# Editing a nanobody against a bacterial winged helix protein

The target is a bacterial winged helix DNA-binding domain-containing protein, possibly just one domain of it.

Target sequence: MADNPTNTTPGRQPPPPAASFPAELDRLIHERIRLGIVSALAAAGRLSFNDLKALLGTSDGNLSVHARKLEEAGYLTTFKSFDDRTPRTEYELTPSGRDALSTYLDQMEQIIRLARPS

Starting nanobody: QVQLVESGGGLVQAGGSLRLSCAASRRSFGIKQMAWFRQAPGKEREFVAKINWSDGSTTYGDSVKGRFTISRDKGKNTVYLQMDSLKPEDTAVYYCAAAVQIRRGGILVSDIYWGQGTQVTVSS

The site centres on the target's strand from Thr77 to Ser81 and the following loop, Phe82 to Pro87. At the start, the nanobody's CDR3 runs alongside the strand, while CDR and framework side chains surround target Phe82. Residues are numbered sequentially along each chain, not by an antibody scheme.

All structures and outcomes here are computed predictions, not laboratory measurements. Each round edits the working design, the best one so far.

## 1. Position 112

Leucine in place of Ile112 in CDR3 is predicted to be neutral. Both side chains lie against target Lys80, Ser81, Phe82 and Pro87, so either shape seems to fit. The working design keeps isoleucine.

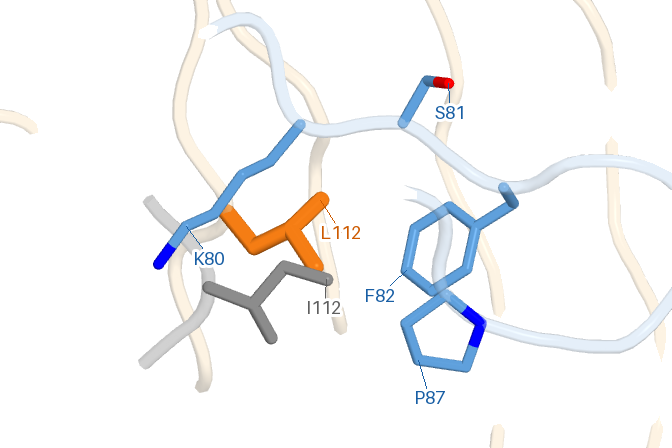
Leucine (orange) in place of Ile112 (gray), with target Lys80, Ser81, Phe82 and Pro87 (blue). The close-ups each come from a single predicted structure, whose polar contacts are dashed; only those that persist from model to model count as bonds in the text.

## 2. Positions 55, 59 and 107

With glycine in place of Asp55, aspartate in place of Thr59 and asparagine in place of Ile107, predicted affinity increases. In CDR2, Thr59 only grazes the target loop, whereas Asp59 forms a salt bridge with its Arg85. Binder Gln33 and Lys50 also gain polar contacts with target Asp83.

In CDR3, Asn107 keeps contact with target Thr94 and adds Thr77. Position 55 has no lasting contact either way. This round cannot divide the credit, and all three edits enter the working design.

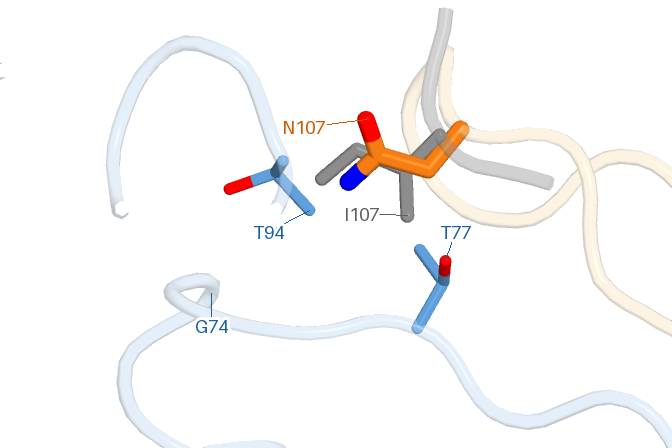
Asparagine in place of Ile107, with target Gly74, Thr77 and Thr94.

## 3. Positions 33, 59 and 109

Asparagine in place of Gln33, threonine in place of Asp59 and tyrosine in place of Val109 are together predicted to weaken binding greatly. No reliable complex emerges to explain why. In the working design, Gln33 of CDR1 hydrogen-bonds to target Asp83 and the Phe82 backbone, which a shorter amide might not reach. Threonine removes the charge facing target Arg85, and tyrosine adds bulk to CDR3 beside target Thr77. None is kept.

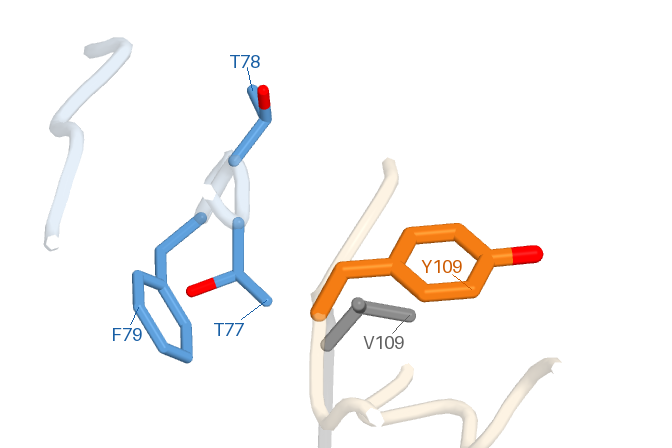
Tyrosine in place of Val109, with target Thr77, Thr78 and Phe79.

## 4. Position 59

On its own, threonine in place of Asp59 is predicted to be deleterious. The salt bridge to target Arg85 disappears, as do the bonds from binder Gln33 and Lys50 to target Asp83. This reversal suggests that Asp59 contributes to the gain in round 2, and aspartate stays.

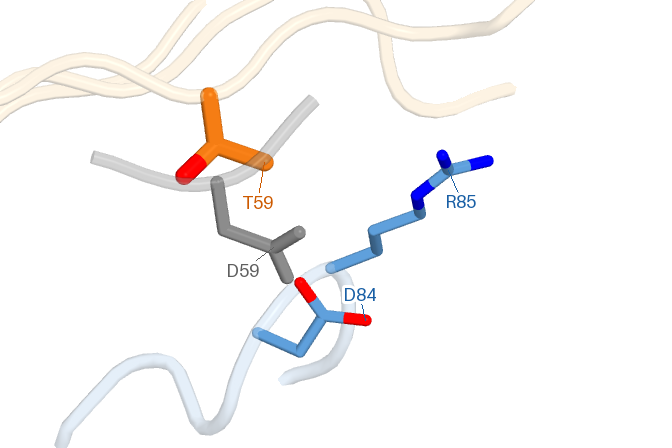
Threonine in place of Asp59, with target Asp84 and Arg85.

## 5. Position 59

With tyrosine in place of Asp59, the nanobody is predicted to bind far worse. It cannot be placed on the target with confidence, so the cause is uncertain. A large neutral ring cannot balance the charge of target Arg85 and may also crowd the loop. The edit is dropped.

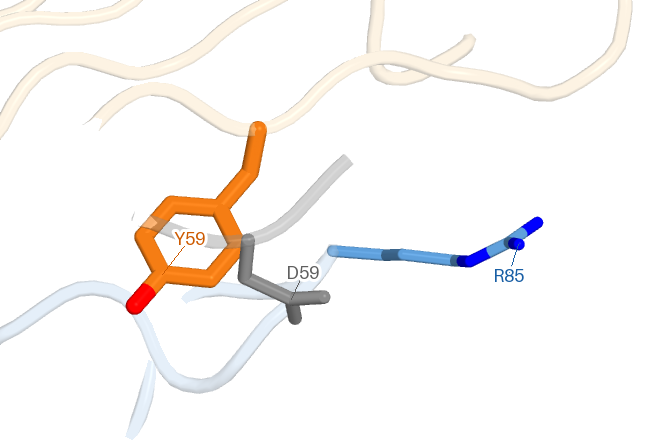
Tyrosine in place of Asp59, with target Arg85.

## 6. Position 35

The predicted effect of proline in place of Ala35 in CDR1 is negative. Both residues touch target Phe82, but binder Gln33 and Lys50 lose their bonds to target Asp83, and binder Phe37 loses contact with target Pro87. Proline, rigid and lacking a backbone NH, may distort the strand supporting this surface. Alanine stays.

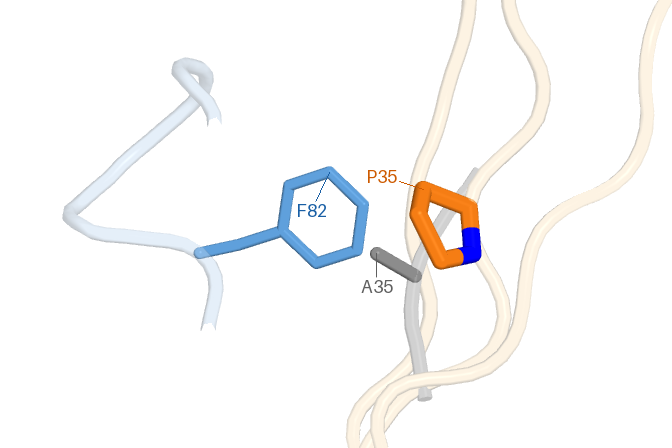
Proline in place of Ala35, with target Phe82.

## 7. Positions 33, 35 and 50

With leucine in place of Gln33, valine in place of Ala35 and asparagine in place of Lys50, predicted affinity decreases sharply. The variant has no dependable binding geometry. All three original residues flank target Phe82, and Gln33 and Lys50 also bond to target Asp83. Lost polar partners or crowding of the ring could be responsible, and the set is discarded.

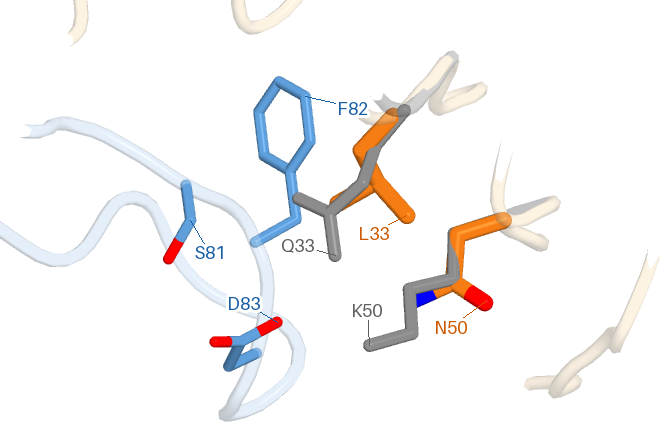
Leucine in place of Gln33 and asparagine in place of Lys50, overlaid on the earlier design's pose, with target Ser81, Phe82 and Asp83.

## 8. Position 108

Isoleucine in place of Leu108 leaves predicted affinity essentially unchanged. This CDR3 leucine only skims target Thr77 and Phe79, and isoleucine skims just Phe79, so little contact is at stake. Leucine remains.

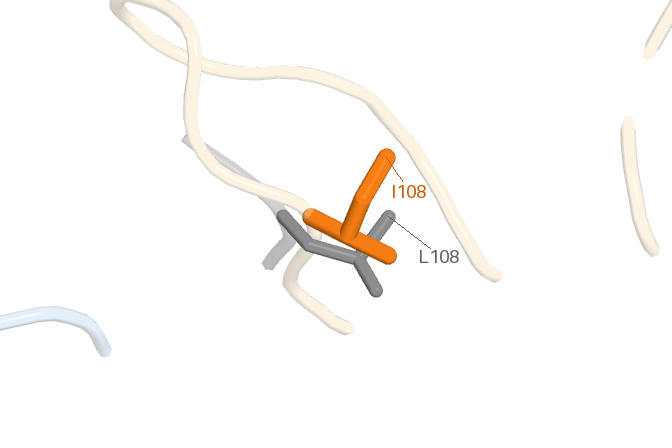
Isoleucine in place of Leu108, with no target residue near enough to draw.

## 9. Position 59

Asparagine in place of Asp59 is predicted to weaken binding. The amide hydrogen-bonds to target Asp84 and Arg85, but the salt bridge is gone, along with the binder's bonds to target Asp83. Because asparagine is nearly the same size as aspartate, charge is probably what matters, consistent with the threonine and tyrosine results. Asp59 is retained.

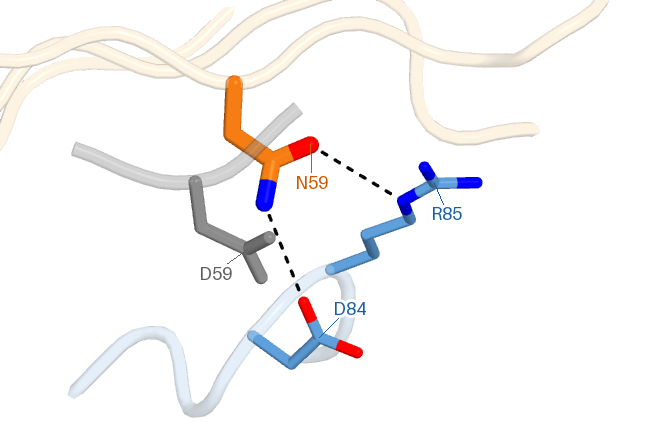
Asparagine in place of Asp59, with target Asp84 and Arg85.

## 10. Position 110

With valine in place of Ser110 in CDR3, the nanobody is predicted to bind far better. Both residues pair backbone to backbone with target Thr78 and Lys80, but valine also rests against target Phe79. Covering that ring with nonpolar surface plausibly explains the gain. Nearby, binder Asn107 gains a hydrogen bond to the backbone of target Gly74, and binder Val109 reaches target Glu71. Val110 joins the working design.

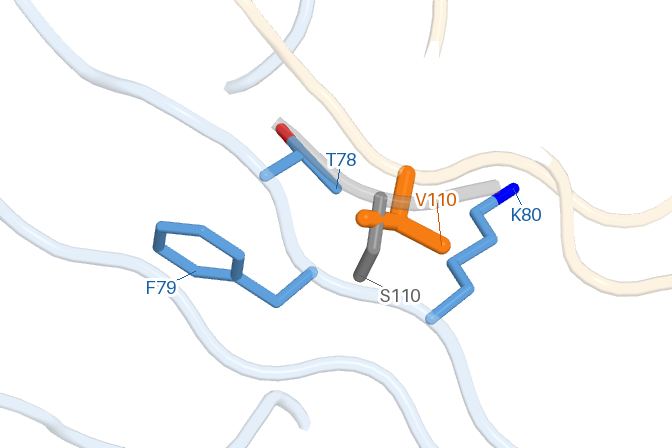
Valine in place of Ser110, with target Thr78, Phe79 and Lys80.

## 11. Positions 98, 105 and 112

Leucine in place of Ala98, histidine in place of Gly105 and tyrosine in place of Ile112, all in CDR3, are jointly predicted to be deleterious. Position 98 stays marginal, His105 meets target Glu72, and Tyr112 adds hydrogen bonds to the target backbone at Ser81 and Arg88. Binder Asn107 loses its bond to target Gly74, but the contacts do not clearly explain the decline. The working design is unchanged.

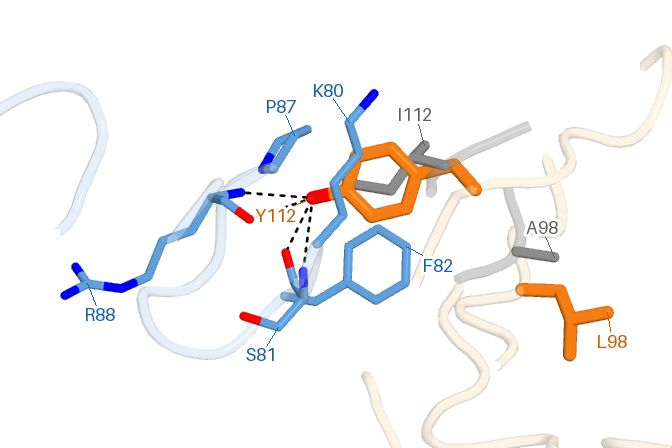
Tyrosine in place of Ile112 and leucine in place of Ala98, with target Lys80, Ser81, Phe82, Pro87 and Arg88.

## 12. Position 111

For glutamine in place of Asp111 in CDR3, the predicted effect is negative. Aspartate forms a salt bridge with target Lys80, which neutral glutamine only brushes. Neighbouring binder residues also lose contacts with target Glu71 and Gly74. Any of these losses may matter in this version of the loop, and the edit is not kept.

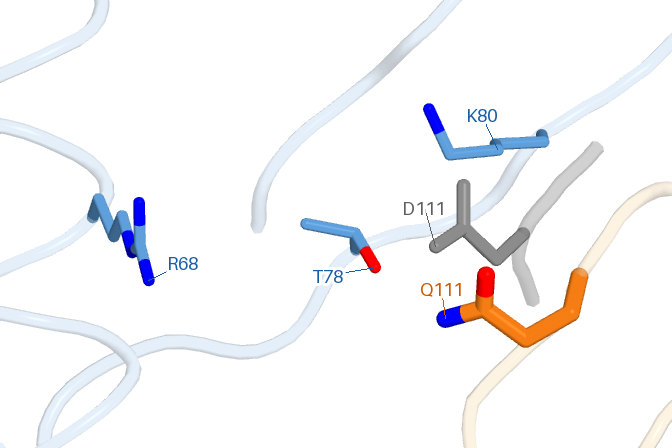
Glutamine in place of Asp111, with target Arg68, Thr78 and Lys80.

## 13. Positions 59, 105 and 112

Leucine in place of Asp59, valine in place of Gly105 and arginine in place of Ile112 give a design predicted to bind much worse. Leu59 gives up the salt bridge to target Arg85 and sits against target Asp84, a poor match for a hydrocarbon. Val105 remains peripheral, while Arg112 gains hydrogen bonds to the target backbone but brings positive charge beside target Lys80. Earlier rounds make losing Asp59 a likely contributor. All three edits are dropped.

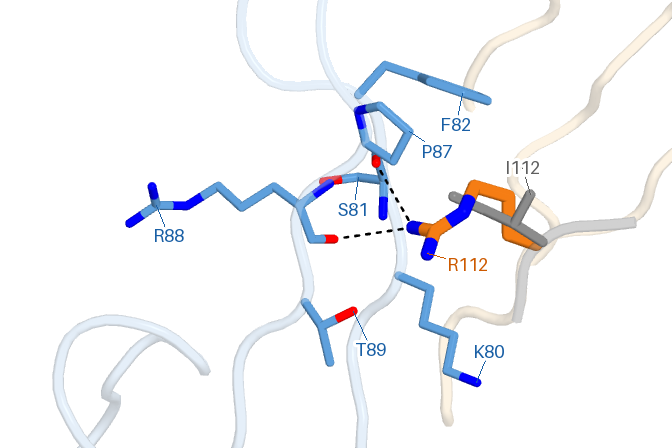
Arginine in place of Ile112, with target Lys80, Ser81, Phe82, Pro87 and Arg88.

## 14. Positions 105, 110 and 111

Together, tyrosine in place of Gly105, glutamate in place of Val110 and glutamate in place of Asp111 are predicted to be neutral. Glu110 preserves the backbone pairing and the contact with target Phe79, presumably through its methylene groups. Glu111 keeps the salt bridge to target Lys80. Tyr105 settles against target Glu71 and Glu72, perhaps offsetting contacts lost elsewhere in CDR3. Nothing is carried forward.

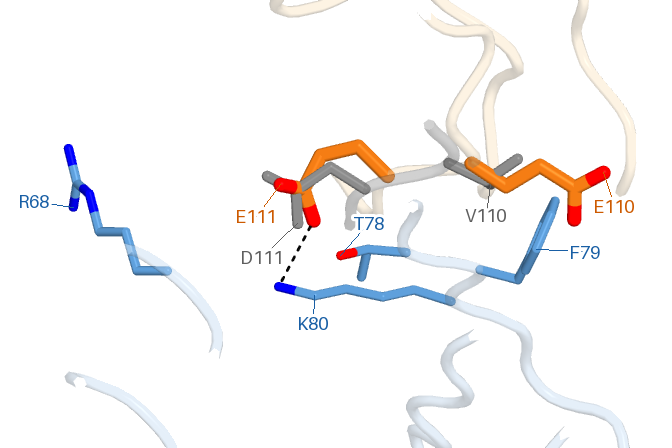
Glutamates in place of Val110 and Asp111, with target Arg68, Thr78, Phe79 and Lys80.

## 15. Position 30

Valine in place of Gly30 makes no appreciable difference to predicted binding. Neither residue at this CDR1 position consistently reaches the target, and glycine stays.

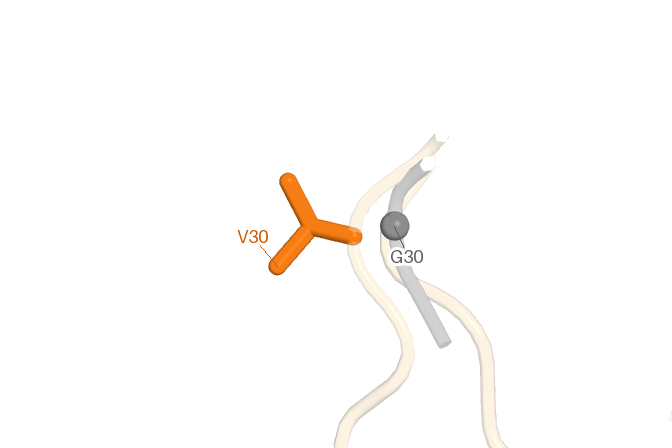
Valine in place of Gly30, with no target residue close enough to show.

## 16. Positions 102, 109 and 111

Glutamate in place of Ile102, glycine in place of Val109 and glutamine in place of Asp111 are together predicted to strengthen binding. Position 102 makes no stable contact, Gly109 gives up valine's packing against target Glu71, Thr77 and Thr78, and Gln111 loses the salt bridge to target Lys80. Binder Arg104 does gain contact with target Glu71.

These contacts do not readily explain the improvement. Since Gln111 alone is unfavourable in round 12, its companions apparently offset or alter its effect, perhaps by letting CDR3 settle differently. All three edits are kept.

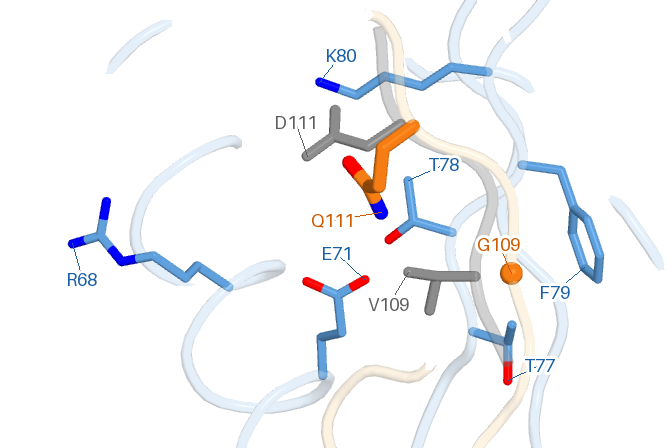
Glycine in place of Val109 and glutamine in place of Asp111, with target Glu71, Thr77, Thr78, Phe79 and Lys80.

## The final design and what the target favours

The best design combines the edits of rounds 2, 10 and 16 and is predicted to bind far better than the starting nanobody.

Final sequence: QVQLVESGGGLVQAGGSLRLSCAASRRSFGIKQMAWFRQAPGKEREFVAKINWSGGSTDYGDSVKGRFTISRDKGKNTVYLQMDSLKPEDTAVYYCAAAVQERRGGNLGVQIYWGQGTQVTVSS

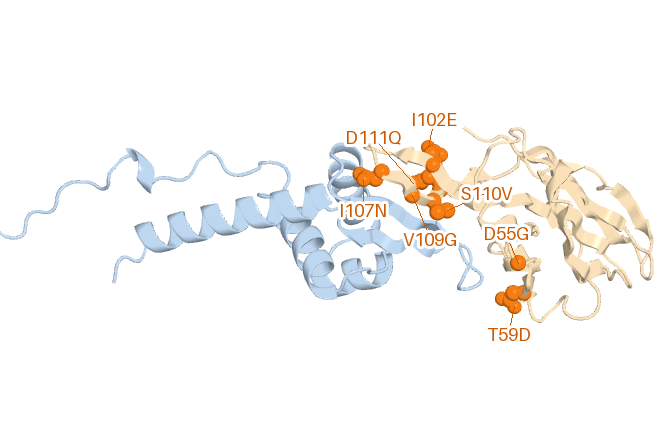
The final complex, with the target pale blue, the binder pale orange and side chains that differ from the start as orange spheres.

At the target loop, the predictions favour enclosing Phe82 with small residues at binder positions 35, 97 and 99, aromatic Phe37, and isoleucine or leucine at 112. Binder Gln33 and Lys50 line this pocket and supply polar partners for target Asp83. Target Arg85 is best met by negative charge, from binder Asp59 alongside Asp62.

Along the target strand, they favour backbone pairing at binder position 110, with a side chain such as valine that covers target Phe79. An acid at binder position 111 pairs with target Lys80, but can be spared when CDR3 changes around it.

The predictions argue against uncharged residues at binder position 59, proline at 35, and replacing Gln33, Ala35 and Lys50 together.